Mutating a nanobody against a Vibrionaceae acetyltransferase

The target acetyltransferase: MNFTITTSNLILRDFTPSDVKHYVYQCQDPKYQRYYNEEDCSIEKSTLLANMFIEQALESPRTQYHLAIQCKFSGHYLGLAALRLEPKNQASIGCGLARNRQGKGVAEEAMLALVNYGFNQLDVKRVYAETLSSNKAAIRLCKRVGMSIDCERTNDRFFKDKWWTTTVLHMTR

The starting nanobody, numbered sequentially along the chain: DVQLQASGGGSVQAGGSLRLSCVASQNLSRFVLMGWYRQVPGSQRERVALIELSTITYAGSVEGRFTISRDNAKNSIYLQMNNLKPEDSAVYYCRAEGERSYWGQGTQVTVSS

Modelled complex:
Amino acid sequence: MNFTITTSNLILRDFTPSDVKHYVYQCQDPKYQRYYNEEDCSIEKSTLLANMFIEQALESPRTQYHLAIQCKFSGHYLGLAALRLEPKNQASIGCGLARNRQGKGVAEEAMLALVNYGFNQLDVKRVYAETLSSNKAAIRLCKRVGMSIDCERTNDRFFKDKWWTTTVLHMTR
Amino acid sequence: DVQLQASGGGSVQAGGSLRLSCVASQNLSRFVLMGWYRQVPGSQRERVALIELSTITYAGSVEGRFTISRDNAKNSIYLQMNNLKPEDSAVYYCRAEGERSYWGQGTQVTVSS
């Protein structure tokens, strides 16, 4: 598959084998790991995930869009943007940036492009994102993309010896 | 969000069979790994059978007796357990891994001599 979405500064594209190491390195960043269970960030798991992203691009019909974010001008891997189709014409979205590639606006540009693709090309009616309520940067990012808070799930998950609340943000068309 | 519901545990005599089921609330293609773990009180949770992308693996102690399978249309995985032994008695947990690790609630399997 040669799926791409091109924006002003970015190319969102299918993962390739050469992206695996970059994704693994991203998942090893302590800033990335701040909001995840320790087991979810292991080298073994992140390698499996990157390989899954490659395989998902080959599915027909495709429901999982885990895309590499590439700088249009330098060609560098900048992170992952994801859109995952679900029943009832909705999709979850997510974004994670590479270590030292967290330039202002990258995540917003990538997520907006992928959200618009979902609404315009995939018959999505509702897009949502889940994040820990303490991750205020992620909440602000979702709001800049055009989302609003839908709900919160208090004491939703337990890890790092504490309970975490989840904020759900969404957008409908 | 992802929810996993495990079922099918129970009591059986040695040499008997049980079939465990685990239903996910999301499409199984979302997960890199799905499978079954088990735990005896006081011990670490142990891998039993995994589907990792398209590769199936088993713990040596169950190979040839247990079969893991998946049904994508039903968002389900199964563990067929044949020729059960008392040492297979444990709480069995289904696991799915995508961007995070998800666990079902346990189902007790008890095998009597």

All structures and binding effects here are computed predictions, and it would take experiments to confirm them.

The first candidate put arginine in place of Gly98, a CDR3 residue whose backbone hydrogen-bonded to the target's Lys45. The calculation disfavored it, and the starting design remained the running best. No reliable binding arrangement emerged, so there were no new contacts to read. A long, positive side chain may have been hard to accommodate near a lysine.

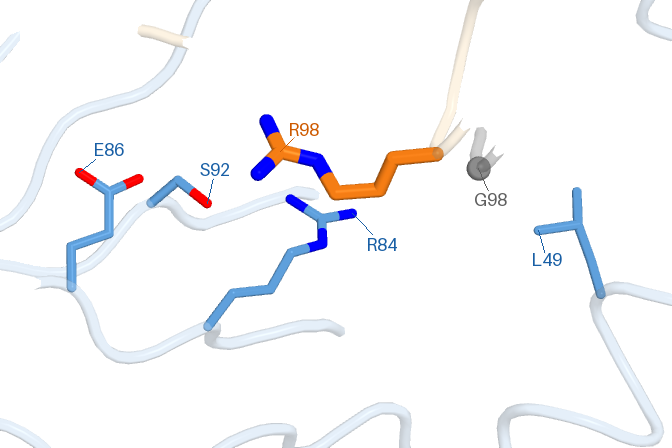
Arginine in place of Gly98, with the old residue in gray, the new one in orange, and the target's Leu49, Arg84, Glu86 and Ser92 in blue. Only one of the repeated predictions is pictured each time, with dashes for its possible hydrogen bonds; only those that persist from model to model count as bonds in the text.

In CDR1, histidine went in place of Arg30, which formed a salt bridge with Glu86 on a target strand. This candidate underperformed in silico and was dropped. Its placement on the target was uncertain. Histidine is shorter than arginine and mostly uncharged at neutral pH, so it probably could not sustain the bridge.

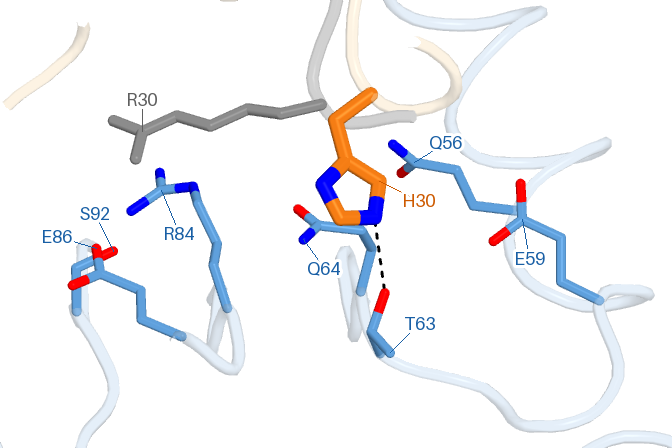
Histidine in place of Arg30, with target residues including Gln64, Arg84 and Glu86.

Next came leucine in place of Arg95, a CDR3 residue with no consistent target contact. The mutation was predicted to be harmless, but with no gain it was not kept. Leucine found no steady partner either. Elsewhere, the binder's Leu53 and Glu97 stopped packing against the target's Met52 and Lys45, respectively, at no evident net cost.

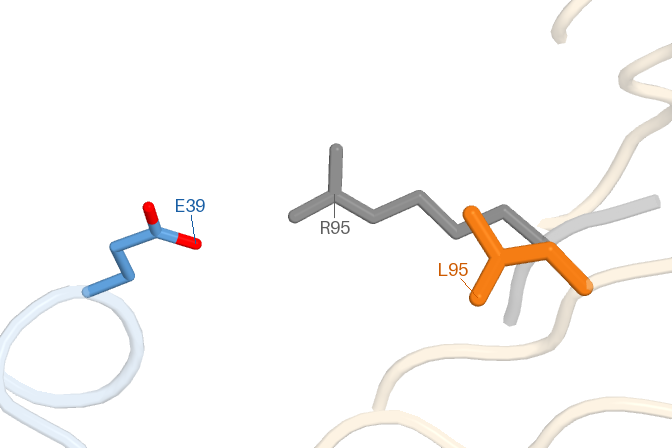
Leucine in place of Arg95, shown with the target's Glu39.

Asparagine in place of Gln26 shortened a CDR1 side chain that rested against the target's Glu86. The calculation was indifferent, and the running best stayed the same. Asparagine only grazed the target's Leu85 and Glu86, while the binder's Asp1 gained a backbone hydrogen bond to the target's Tyr128. The glutamine's packing seems to have been dispensable.

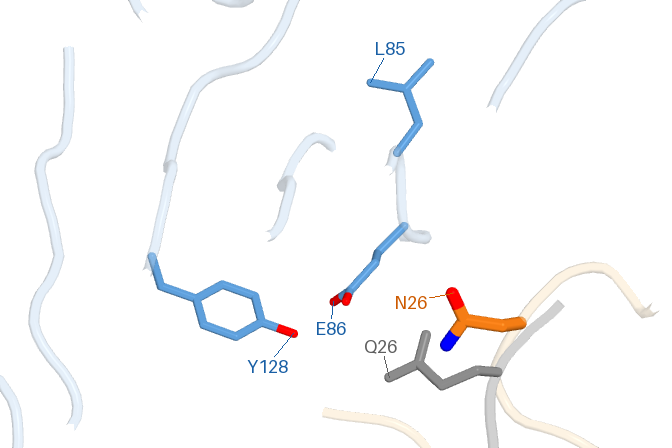
Asparagine in place of Gln26, with the target's Leu85, Glu86 and Tyr128.

Another candidate had proline in place of Arg30, the salt-bridge partner of the target's Glu86. It was predicted to be harmful and was set aside. As with histidine, the complex could not be modelled with confidence. Proline also restricts the backbone, but the simplest inference from both mutations is that this position needed arginine's reach and charge.

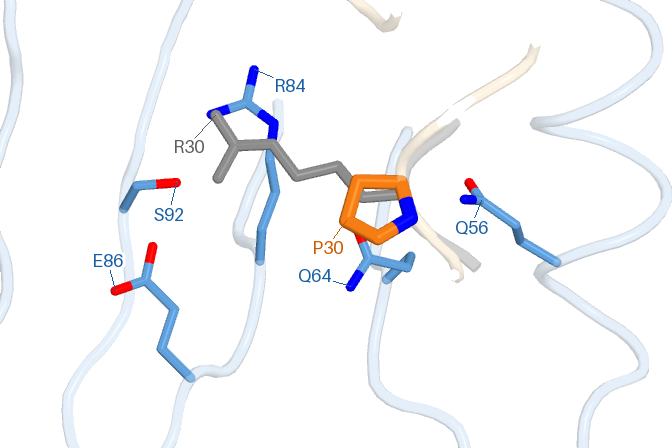
Proline in place of Arg30, with target residues including Gln56, Arg84 and Glu86.

Back in CDR3, isoleucine was tried in place of Glu99, which only brushed the target's Asp40, Lys45 and Leu49. It outperformed the starting design in silico by a wide margin and became the running best. Isoleucine packed against the target's Tyr36 and Leu49. The binder's neighboring Arg100 gained packing on Tyr36 and a hydrogen bond to the backbone of the target's Tyr35, though Gly98 lost its bond to Lys45. Much of the benefit may have come from removing a negative charge from a largely hydrophobic spot near Asp40.

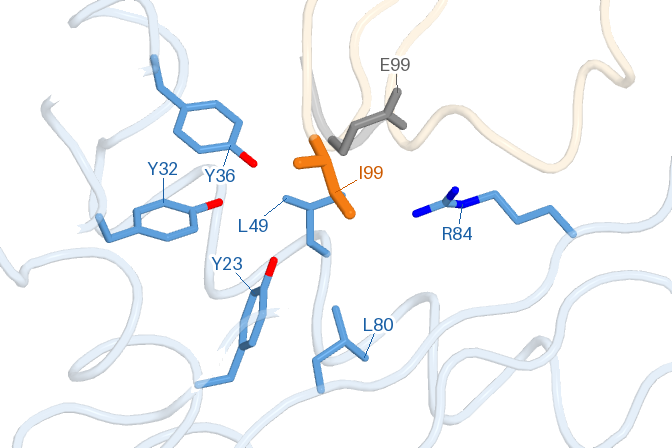
Isoleucine in place of Glu99, with target residues including Tyr32, Tyr36 and Leu49.

On that background, histidine went in place of Ser101. This CDR3 serine hydrogen-bonded to the target's Asp40 and Lys45, and its backbone bonded to Asp40 and Arg157. The calculation favored the candidate, making it the new running best. Histidine kept the bonds to Asp40 and Arg157, gave up the one to Lys45, and packed against the target's Asn37, Glu39 and Asp40. The binder's Gly98 also regained its bond to Lys45. A polar ring probably suited this acidic patch by covering more surface while still hydrogen-bonding.

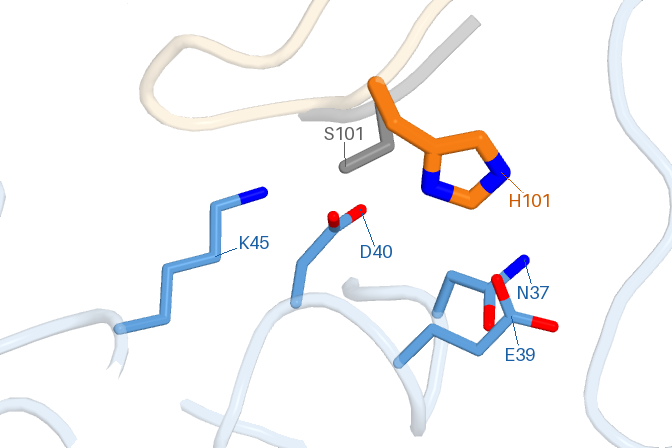
Histidine in place of Ser101, with the target's Asn37, Glu39, Asp40 and Lys45.

Serine in place of Gly98 then added a small side chain where the binder's backbone bonded to the target's Lys45. This was predicted to be helpful, and it joined Ile99 and His101 in the running best. The bond persisted and the backbone of Ile99 formed another to Lys45, while His101 lost its backbone bond to the target's Asp40. Serine is less flexible than glycine and may have steadied the loop without arginine's bulk.

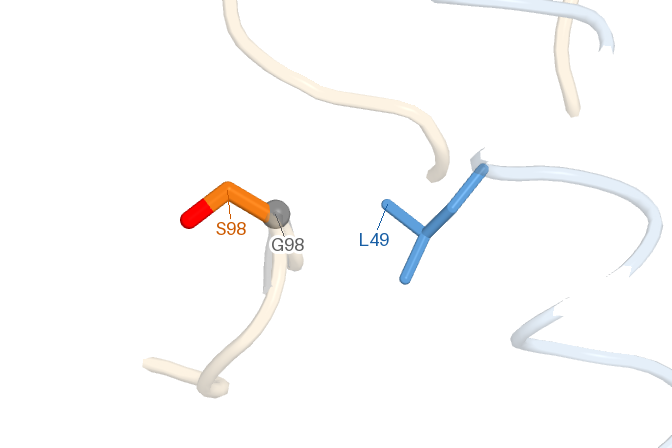
Serine in place of Gly98, shown with the target's Leu49.

The following candidate placed isoleucine in place of Val32, a CDR1 residue nestled against Leu48, Leu49 and Met52 on a target helix. It underperformed in silico and was not carried forward. Isoleucine kept those contacts and also reached the target's Lys45, but the binder's Glu97 lost its packing on Lys45, and Arg30 its packing on the target's Gln64. Valine may already have filled the space, leaving the extra carbon to push other contacts apart.

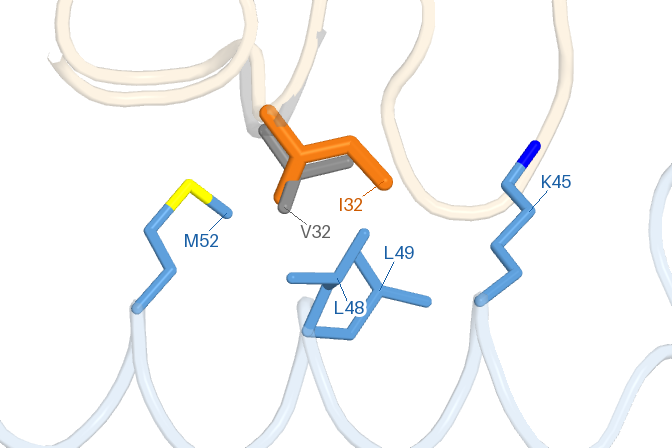
Isoleucine in place of Val32, with the target's Lys45, Leu48, Leu49 and Met52.

Also in CDR1, threonine was tried in place of Ser29, which hydrogen-bonded to the target's Glu59 and, through its backbone, to Gln56. The calculation called it even, leaving the running best unchanged. Threonine preserved both interactions and added packing against Glu59. The hydroxyl common to both residues probably did the useful work.

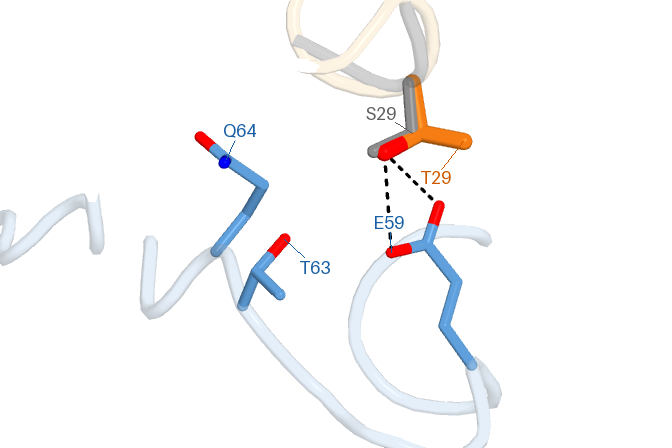
Threonine in place of Ser29, with the target's Glu59, Thr63 and Gln64.

Asparagine in place of Ser98 revisited the backbone contact with the target's Lys45. The candidate was disfavored by the calculation, so serine stayed. The bond survived, but the surroundings shifted: the binder's Ile99 lost the target's Leu49 and gained Tyr32, Arg30 left Gln64, and Asp1 lost its bond to Tyr128. New hydrogen bonds from the binder's Arg100 and Tyr102 apparently did not compensate. Together with the arginine result, this suggests that position 98 had room only for a small residue.

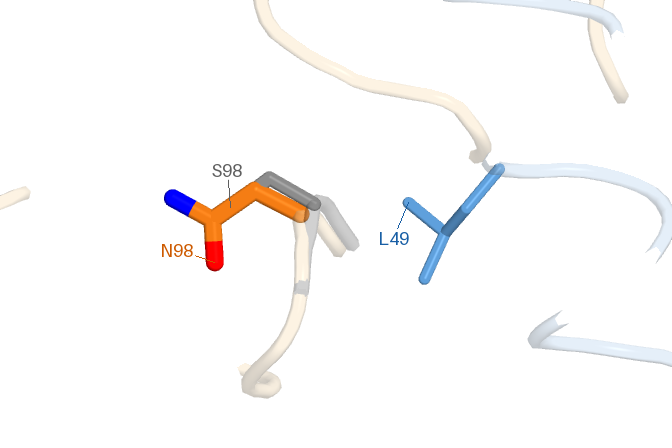
Asparagine in place of Ser98, shown with the target's Leu49.

Threonine then went in place of Ile99, which packed on the target's Tyr36 and Leu49 and made a backbone bond to Lys45. The mutation was predicted to be harmless, though not an advance, and isoleucine was retained. Threonine touched these residues only lightly, while the binder's Ser29 gained a hydrogen bond to the target's Thr63. That a smaller, polar residue did about as well suggests that shedding glutamate had mattered more than gaining isoleucine's packing.

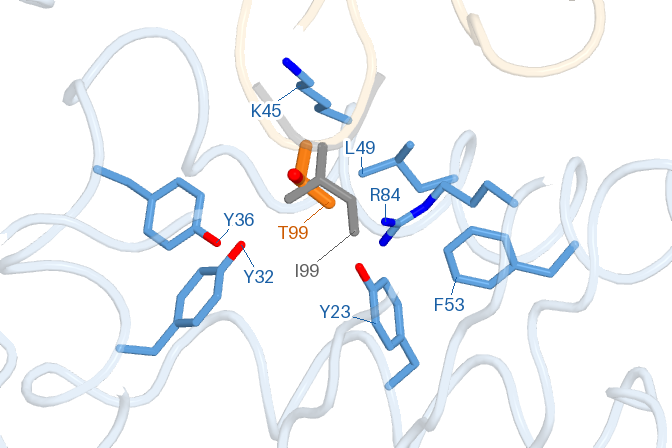
Threonine in place of Ile99, with target residues including Tyr32, Tyr36, Lys45 and Leu49.

Farther along CDR3, histidine was put in place of Tyr102, which had only a glancing contact with the target's Arg157. It performed on a par with the running best in silico and was not adopted. Histidine's contact was just as faint, although the binder's His101 recovered its backbone bond to the target's Asp40. Neither ring seemed to contribute much from this edge of the interface.

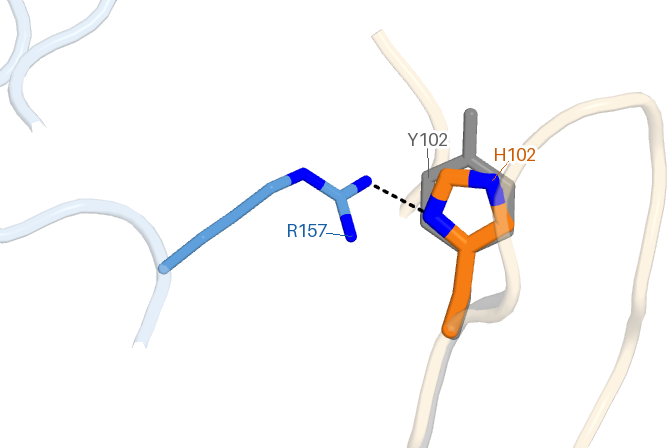
Histidine in place of Tyr102, shown with the target's Arg157.

Leucine in place of Ile99 changed the branching of the side chain lying against the target's Tyr36 and Leu49. The calculation showed no real preference, so isoleucine stayed. Leucine skimmed those residues and their neighbors without settling on any, and the backbone bond to the target's Lys45 was lost. With three differently shaped residues faring alike, the absence of negative charge looked like the common benefit.

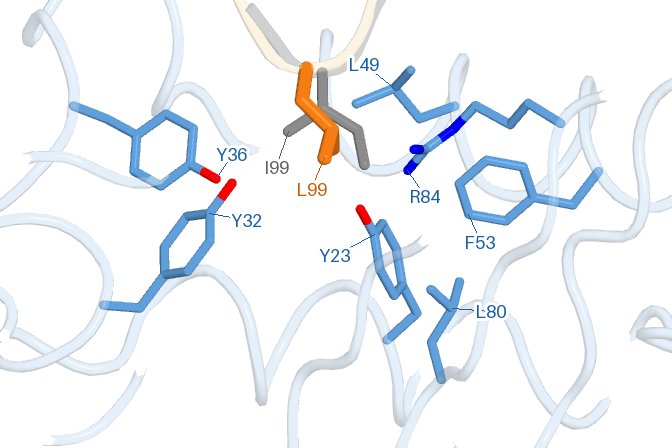
Leucine in place of Ile99, with target residues including Tyr23, Tyr32, Tyr36 and Leu49.

Another CDR3 candidate carried glutamine in place of Glu97. The glutamate packed against the target's Lys45 and formed a salt bridge with it, while also lying near the like-charged Asp40. This mutation was predicted to be very harmful and was discarded. The nanobody adopted a different pose, with glutamine hydrogen-bonding to the target's Gln64. Since the two side chains are nearly the same size, the charge pairing with Lys45 had probably helped hold the original orientation.

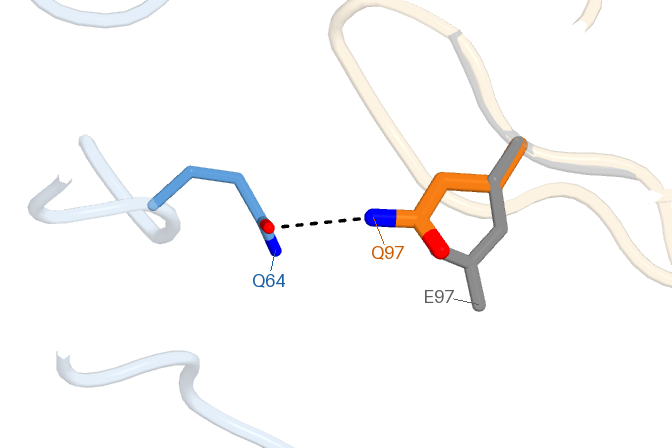
Glutamine in place of Glu97, with the old binder laid onto the new pose and the target's Gln64 drawn.

Threonine was tested in place of Arg100 in CDR3. The arginine hydrogen-bonded to the backbone of the target's Tyr35 and packed against Tyr36 and Arg157, the latter a fellow positive charge. The predicted effect was neutral, and the running best held. Threonine kept the Tyr36 packing and made a backbone bond to the target's Lys45. That bond and relief from charge repulsion may have offset the lost contacts.

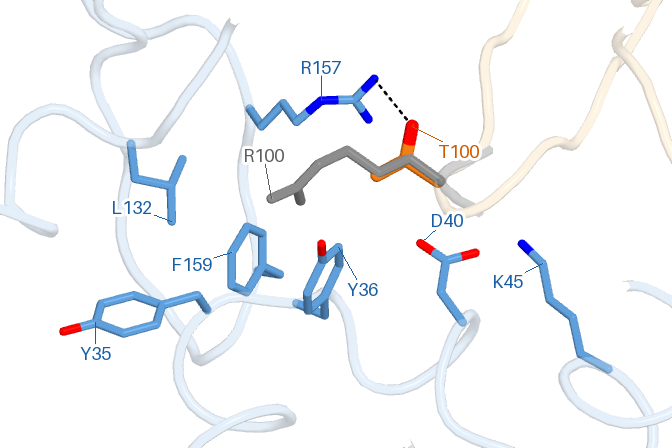
Threonine in place of Arg100, with target residues including Tyr35, Tyr36, Lys45 and Arg157.

In CDR1, leucine went in place of Phe31, which made only slight contact with the target's Met52. The calculation strongly disfavored it, and phenylalanine stayed. Leucine's contact was equally slight. Elsewhere, the binder's Ile99 lost the target's Leu49 and Asp1 lost Tyr128, while His101 gained hydrogen bonds. These contacts do not readily explain so large a drop. The aromatic ring may have supported the shape of the nanobody's own loop.

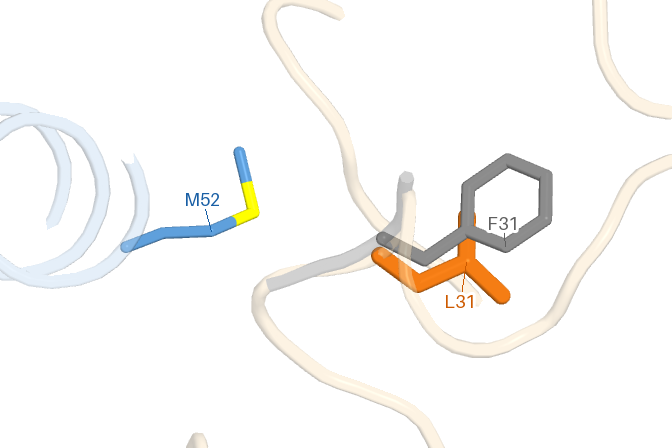
Leucine in place of Phe31, shown with the target's Met52.

The best design overall carried serine in place of Gly98, isoleucine in place of Glu99 and histidine in place of Ser101. It far outperformed the starting nanobody in silico, and its interface was modelled with confidence.

Its sequence: DVQLQASGGGSVQAGGSLRLSCVASQNLSRFVLMGWYRQVPGSQRERVALIELSTITYAGSVEGRFTISRDNAKNSIYLQMNNLKPEDSAVYYCRAESIRHYWGQGTQVTVSS

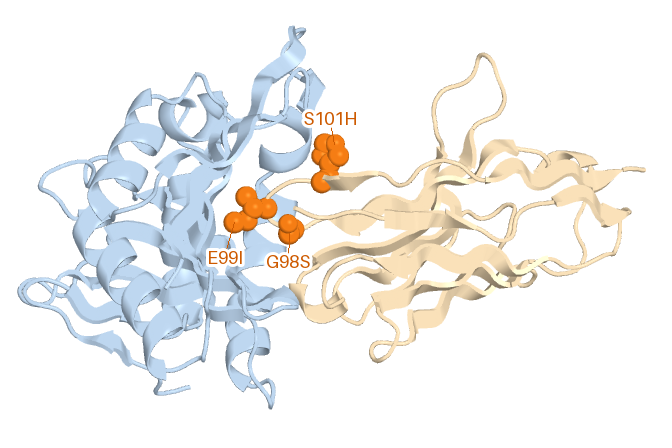
The final complex, with the target in pale blue, the binder in pale orange and the side chains that differ from the start as orange spheres.

For this target, the predictions favored a binder with charged anchors on either side of a snug hydrophobic contact: Arg30 paired with the target's Glu86, Glu97 paired with its Lys45, and Val32 against its Leu48, Leu49 and Met52. In CDR3 they favored a small serine at 98 for backbone bonding to Lys45, an uncharged residue at 99 near the target's Tyr36 and Leu49, and histidine at 101 against its Asn37, Glu39 and Asp40. Binder positions 26, 29, 95, 100 and 102 tolerated the one alternative tried at each. The calculation weighed against removing either anchoring charge, adding bulk at 32, going larger than serine at 98, leaving glutamate at 99, and trading Phe31 for leucine, however little that ring appeared to touch the target.